Interviewer: What is the target, and where does the binder sit?

Designer: It is a bacterial protein containing a 3-keto-disaccharide hydrolase domain. A 64-residue minibinder lies against several of its strands and nearby loops. All structures and binding changes here are computed predictions, not observations.

Interviewer: The target sequence is MTLVNVLASEETYLGKRSLKITDNGNNTELKFLKIGNLNFSNGIIEIDISGKPAQTSSKDARGFVGIAFRIADDNSRFECIYLRPTNGRAEEQERRNHSVQYISYPDFPWHKLRKDFPEKYESYVDLQPGEWTKIKIEVEGNKAKLYVHGNSQPTLIINDLKLGTDINGSIGLWIGPGTEAHFSNAYVYKKQ

The starting binder is MDELIERLRKAAKEYGIDPLIIGEDGSYPADDPANIKILKKYSKKELEELLKAVEKIGKEKKKK

Predicted structure:
């Protein structure tokens, strides 16, 4: 497994054996732990995740936490779906609507997707910073569905993953800058 | 304890579910030889929970 601009350690967090992942202080936006010996294209990723601004981070940290997938060996491209926990209970409606996000590195960052395709790659879901959130990501071809809190209906549907259909690569435990994150109960089903 | 670990590995293989085993500095797929040493540090309750989750997810996929 590979640390990409993050620090990782094992700890018990809110009753779960977990992997704690924190920002290592670099100014890069590529921050994740790649899971070794796992090549993924289509299938299901189910995991419990938690994110909050780290105590030592700047006031600009937002606690973003998620999953990068189909990561190239050299980290040059990947798909990512992540949570914005501080938005989940924001009083401003527009912020609440930005609770979950899809991006595709490097060509489709969140601000480009929001500008060019408002509302298409983001959605609302209830979240609290630092609490465990169960997510499931179903990936097939160029499509993905995000389910949150064990709900049977998807919170976010992506019909056009920007890297296309015949892409494989690593799974990464992804964080935004200045995030303190925890990951637990991860299960991967690889579809042929 | 070793019996539970072997049952977990067999169930994971049977259902095609890979539980990512948490270690000191990361996660390891169930088939990684390093995870046996890590799994021996798991409690009986933790191993039973992993096995139950693998079986639940596996059974749910077979209904589709």
């Amino acid at each position: 497994m590979t640390l990409v601009n993050v620090l990782a350690s094992e700890e018990t967090y809110l009753g779960k054996r977990s992997l704690k992942i924190t920002d290592n202080g670099n100014n890069t936006e590529l921050k994740f732990l790649k899971i070794g010996n796992l090549n993924f294209s289509n299938g299901i990723i189910e995991i419990d995740i938690s994110g909050k601004p780290a105590q030592t981070s700047s006031k600009d940290a937002r606690g973003f936490v998620g999953i990068a997938f189909r990561i190239a060996d050299d980290n040059s491209r990947f798909e990512c779906i992540y949570l914005r926990p501080t938005n989940g209970r924001a009083e401003e409606q527009e912020r609440r609507n930005h609770s979950v996000q899809y991006i595709s590195y490097p060509d489709f960052p969140w601000h480009k997707l929001r500008k060019d395709f408002p509302e298409k790659y983001e959605s609302y879901v209830d979240l609290q910073p630092g609490e465990w959130t169960k997510i499931k990501i179903e990936v097939e071809g160029n499509k993905a569905k995000l389910y949150v809190h064990g709900n049977s209906q998807p919170t976010l549907i992506i019909n056009d993953l920007k890297l296309g259909t015949d892409i494989n690569g690593s799974i990464g435990l992804w964080i935004g800058p200045g995030t303190e994150a925890h990951f637990s109960n991860a299960y991967v089903y690889k579809k042929q | 304890m070793d019996e539970l670990i072997e049952r977990l590995r067999k169930a994971a293989k049977e259902y095609g579910i890979d539980p990512l085993i948490i270690g000191e500095d990361g996660s390891y797929p169930a088939d990684d030889p390093a995870n046996i040493k890590i799994l021996k540090k798991y409690s009986k309750k933790e191993l039973e929970e992993l096995l139950k989750a693998v079986e639940k997810i596996g059974k749910e996929k077979k209904k589709k």

How would you classify the variant with binder Tyr42 to Glu and Glu46 to Ser?

Designer: Strongly affinity-reducing in the prediction, with no reliable pose. In the parent sequence, Tyr42 rests against target Arg17 and Glu46 forms a salt bridge with it. Disturbing both partners of that arginine may be too much.

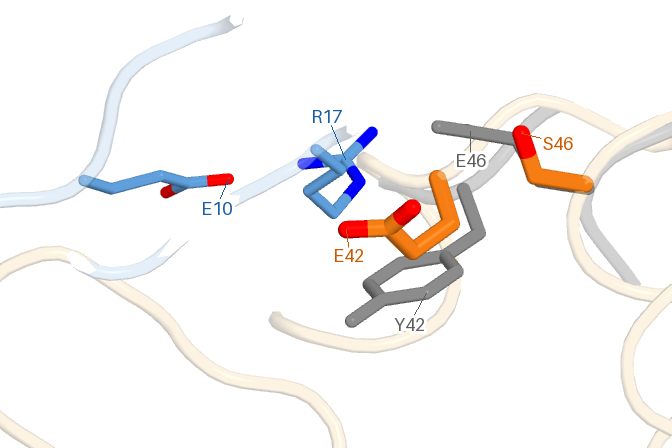
Tyr42 to Glu and Glu46 to Ser overlaid on the parent pose near target Glu10 and Arg17, with old side chains gray, new ones orange and target residues blue. In every panel, a dashed line is a polar contact in that particular model; only those that persist from model to model count as bonds in the text.

Interviewer: How do Gly16 to Asn and Lys61 to Glu change affinity?

Designer: They probably raise it greatly, and both are kept. Gly16 only grazes the target, whereas Asn16 hydrogen-bonds to the backbone of target Lys190. Glu61 retains Lys61's contact with target Tyr189 and adds target Ile44, though it lies near the like-charged target Glu138. Either replacement could drive the gain.

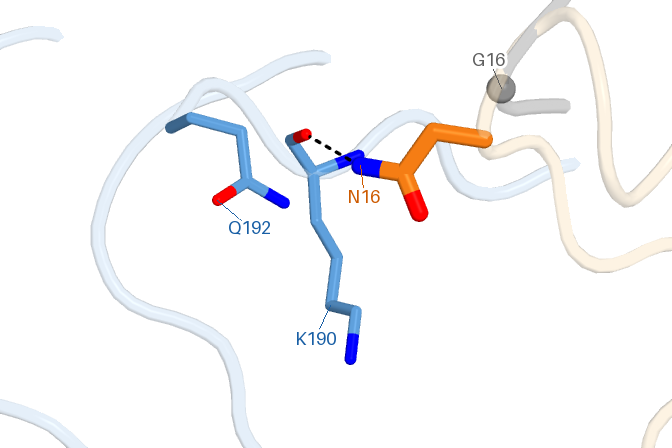
Gly16 to Asn beside target Lys190 and Gln192.

Interviewer: Do Asn16 to Ile, Gly26 to Asn and Glu61 to Leu favour binding?

Designer: They are predicted to disfavour it heavily, leaving the pose uncertain. Isoleucine's side chain cannot make the hydrogen bond to target Lys190. Gly26, which brushes target Met1 and Leu19, gains bulk, and position 61 loses its charge. Their effects cannot be separated.

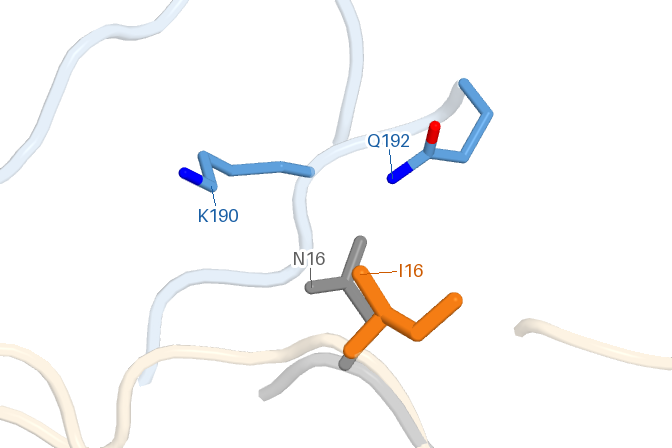
Asn16 to Ile overlaid on the parent pose near target Lys190 and Gln192.

Interviewer: How would you class Tyr42 to Phe?

Designer: As sharply affinity-reducing in the model, with no dependable pose. Only a hydroxyl is removed from the ring lying against target Arg17. Some polarity may matter here, but the contacts don't explain so large a loss.

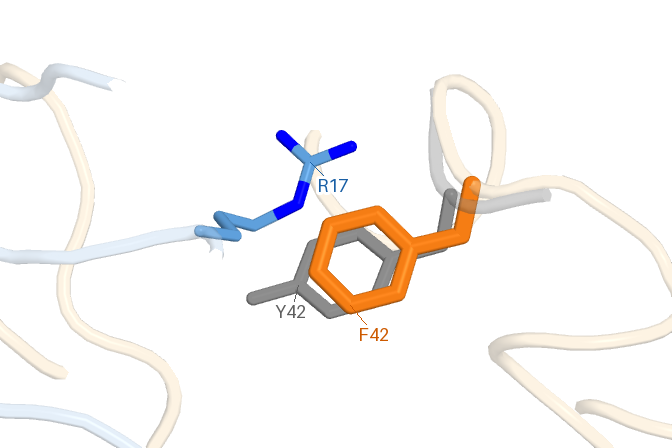
Tyr42 to Phe overlaid on the parent pose beside target Arg17.

Interviewer: What does Leu50 to Met do to affinity?

Designer: It probably raises it, and Met50 joins the parent sequence. Both side chains pack from the binder's third helix onto target Tyr187, but flexible methionine may fit the ring better. Binder Asp18 also gains a salt bridge with target Lys190.

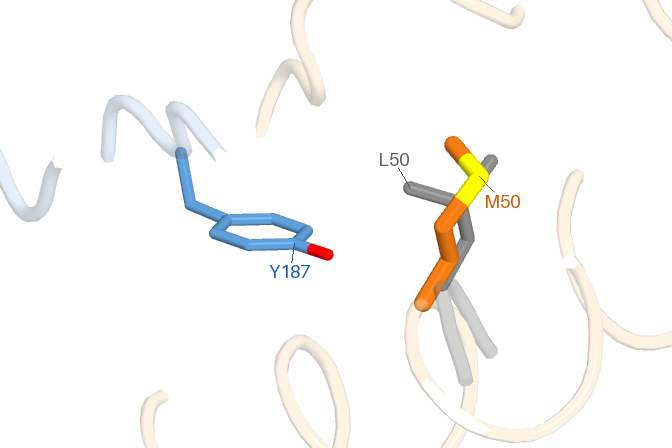
Leu50 to Met against target Tyr187.

Interviewer: Do Glu46 to Gln and Lys64 to Tyr help or hinder binding?

Designer: They are expected to hinder it severely, and no convincing pose emerges. Each removes a charge needed for a salt bridge, Glu46's with target Arg17 and Lys64's with target Glu138. Either loss could be responsible.

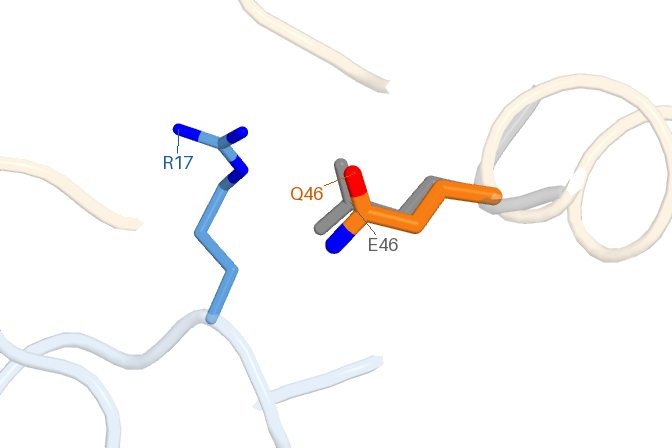
Glu46 to Gln overlaid on the parent pose beside target Arg17.

Interviewer: Where would you place Lys41 to Thr?

Designer: As neutral in the prediction, so Lys41 stays. Both residues hydrogen-bond to target Arg17 through their backbone, which presumably makes the side chain less important.

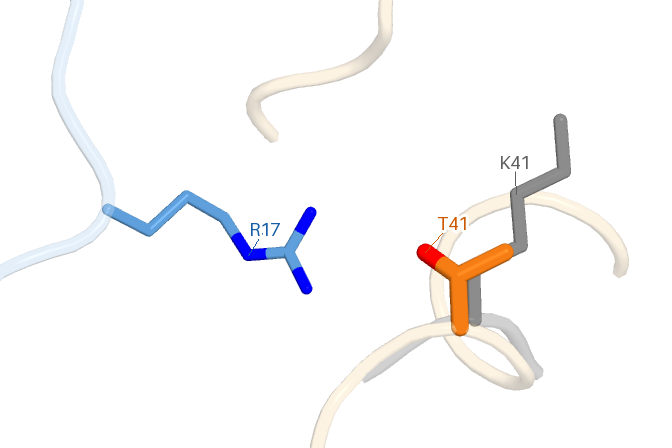
Lys41 to Thr near target Arg17.

Interviewer: How does Leu20 to Met affect affinity?

Designer: It probably lowers it greatly, and the pose changes. Leu20, in the binder's first strand, packs against target Ala186 and pairs with its backbone. Met20 pairs with target Val188 instead, touching it and target Leu38. That suggests leucine's shape helps hold the strands in register.

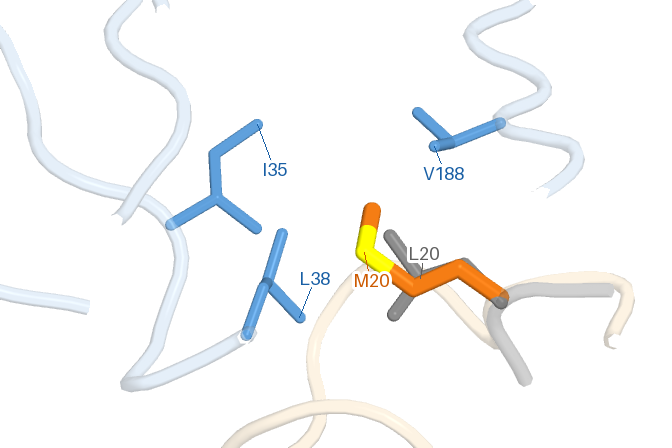
Leu20 to Met near target Ile35, Leu38 and Val188, with the old binder overlaid on the new pose.

Interviewer: Do Asp18 to Phe, Tyr42 to Glu and Glu46 to Asp favour binding?

Designer: They disfavour it, by the prediction. Phe18 keeps the backbone bond to target Val188 but loses Asp18's packing on target Leu38 and salt bridge with target Lys190. Glu42 and Asp46 both form salt bridges with target Arg17. A pose survives here, unlike with Glu42 and Ser46, hinting that an acid at 46 matters.

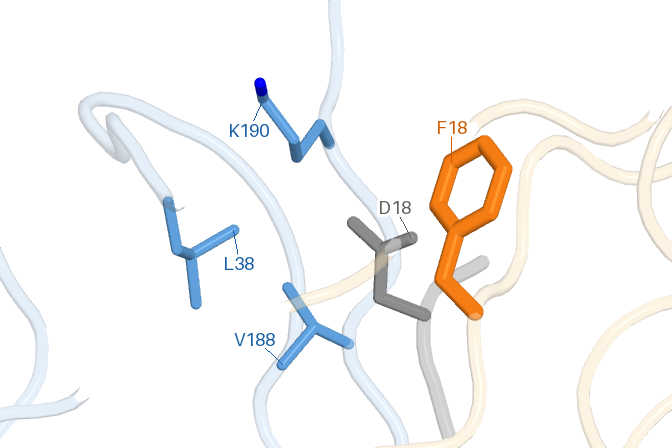
Asp18 to Phe near target Leu38, Val188 and Lys190.

Interviewer: How would you classify Met50 to Ala?

Designer: Affinity-reducing, as modelled. Alanine still touches target Tyr187, but its lone methyl group probably covers less of the ring.

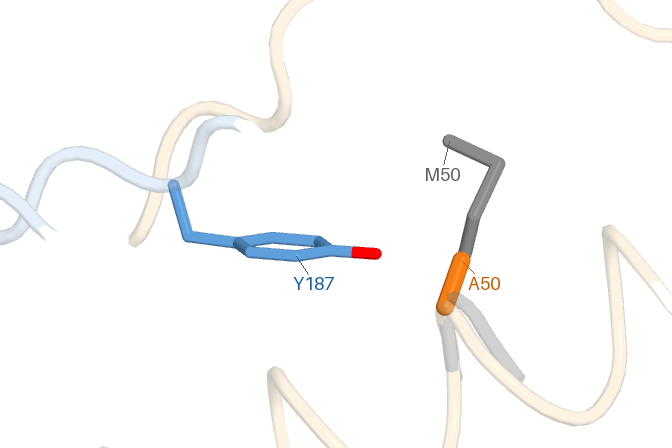
Met50 to Ala against target Tyr187.

Interviewer: How do Leu20 to Phe, Ser27 to Arg and Tyr42 to His change affinity?

Designer: They probably lower it. Phe20 keeps the pairing with target Ala186 and adds target Ile35. Arg27 bonds to the backbone of target Asn37, where serine had no lasting contact, and His42 still rests on target Arg17. However, binder Asn16 and Asp18 each lose a bond to target Lys190, which may outweigh the additions.

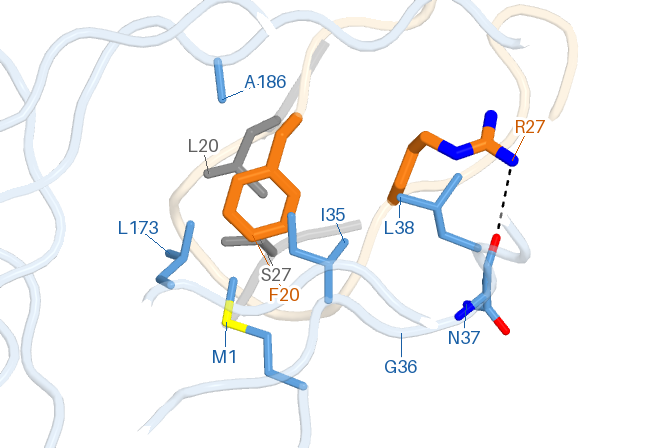
Leu20 to Phe and Ser27 to Arg near target Ile35, Asn37 and Ala186.

Interviewer: Do Ser27 to Ala, Lys41 to Thr and Gly58 to Ala favour binding or disfavour it?

Designer: They are predicted to favour it, and all three are carried forward. Ala27 lightly touches a hydrophobic patch of target Met1, Leu19, Ile35 and Leu173. Thr41 adds a side-chain hydrogen bond to target Arg17, although it was neutral alone. Position 58 makes no steady contact either way, but alanine may stabilise the helix. Binder Glu24 regains a backbone bond with target Glu10, while Asp18 loses its salt bridge. No single replacement can take the credit.

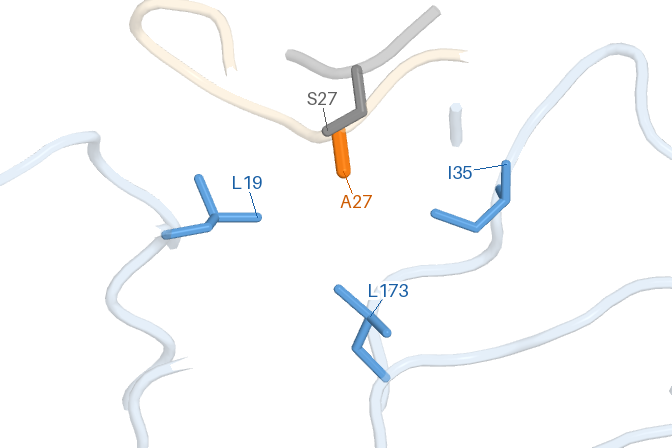
Ser27 to Ala near target Leu19, Ile35 and Leu173.

Interviewer: How would you class Ile17 to Val, Glu24 to Lys and Pro29 to Leu?

Designer: Neutral together, in the model, so the parent sequence stands. Val17 still packs on target Tyr189, and Lys24 keeps the backbone bond to target Glu10. Leu29 trades proline's contact with target Ile35 for target Asn37 and Leu38, while binder Asp32 loses its hydrogen bond to that asparagine. These shifts may cancel.

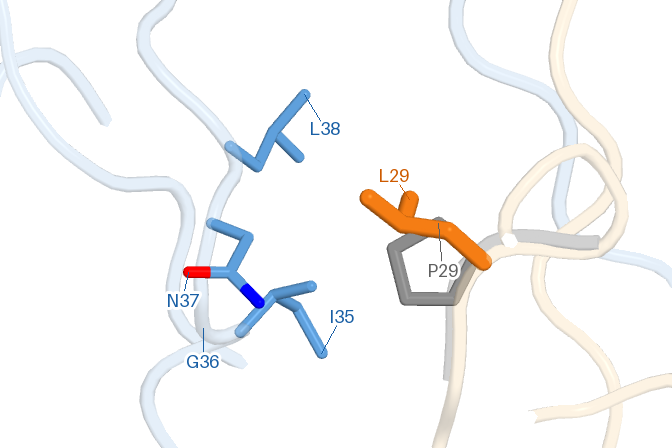
Pro29 to Leu near target Ile35, Asn37 and Leu38.

Interviewer: What do Thr41 to Ile and Glu61 to Tyr do to affinity?

Designer: They probably lower it. Ile41 keeps only the backbone bond to target Arg17. Tyr61 removes the like charge near target Glu138 and still touches target Ile44, but loses target Tyr189. Either lost contact might explain the decline.

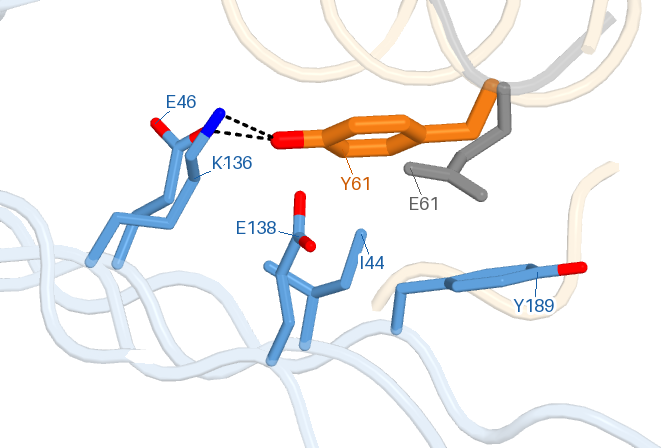
Glu61 to Tyr near target Ile44, Glu138 and Tyr189.

Interviewer: Does Val54 to Ser favour binding?

Designer: It is predicted to disfavour it. Valine packs on target Tyr187, whereas small, polar serine hardly reaches it, and binder Met50 loses contact with the ring too. The two hydrophobic residues seem to work together.

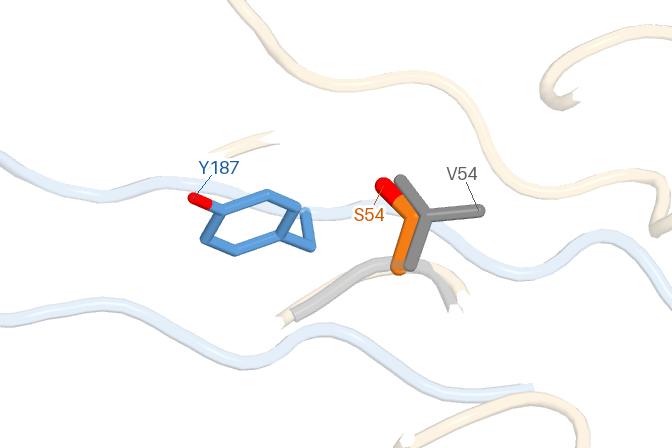
Val54 to Ser beside target Tyr187.

Interviewer: Which design comes out best overall?

Designer: The one carrying Asn16, Ala27, Thr41, Met50, Ala58 and Glu61. It has a confidently modelled interface and is predicted to bind far better than the start.

Its sequence is MDELIERLRKAAKEYNIDPLIIGEDGAYPADDPANIKILKTYSKKELEEMLKAVEKIAKEEKKK

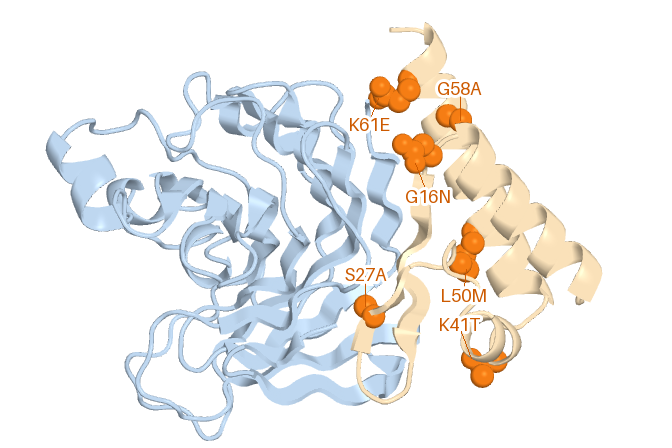
The final complex, with the target pale blue, the binder pale orange and side chains that differ from the start as orange spheres.

Interviewer: What does this target want from a binder?

Designer: The predictions favour a strand paired with target Ala186 and Val188, with leucine at binder position 20. They favour hydrophobic cover for target Tyr187 from binder Pro19, Met50, Ala53, Val54 and Ile57, and they surround target Arg17 with binder Tyr42, an acid at 46 and perhaps Thr41. Binder Asn16 at target Lys190 and Glu61 at target Tyr189 are favoured as a pair.

They argue against methionine at 20, phenylalanine at 42, and shrinking the side chains at 50 or 54. Less certainly, since these replacements come only in combinations, they discourage removing the charge at 46 or the hydrogen-bonding side chain at 16.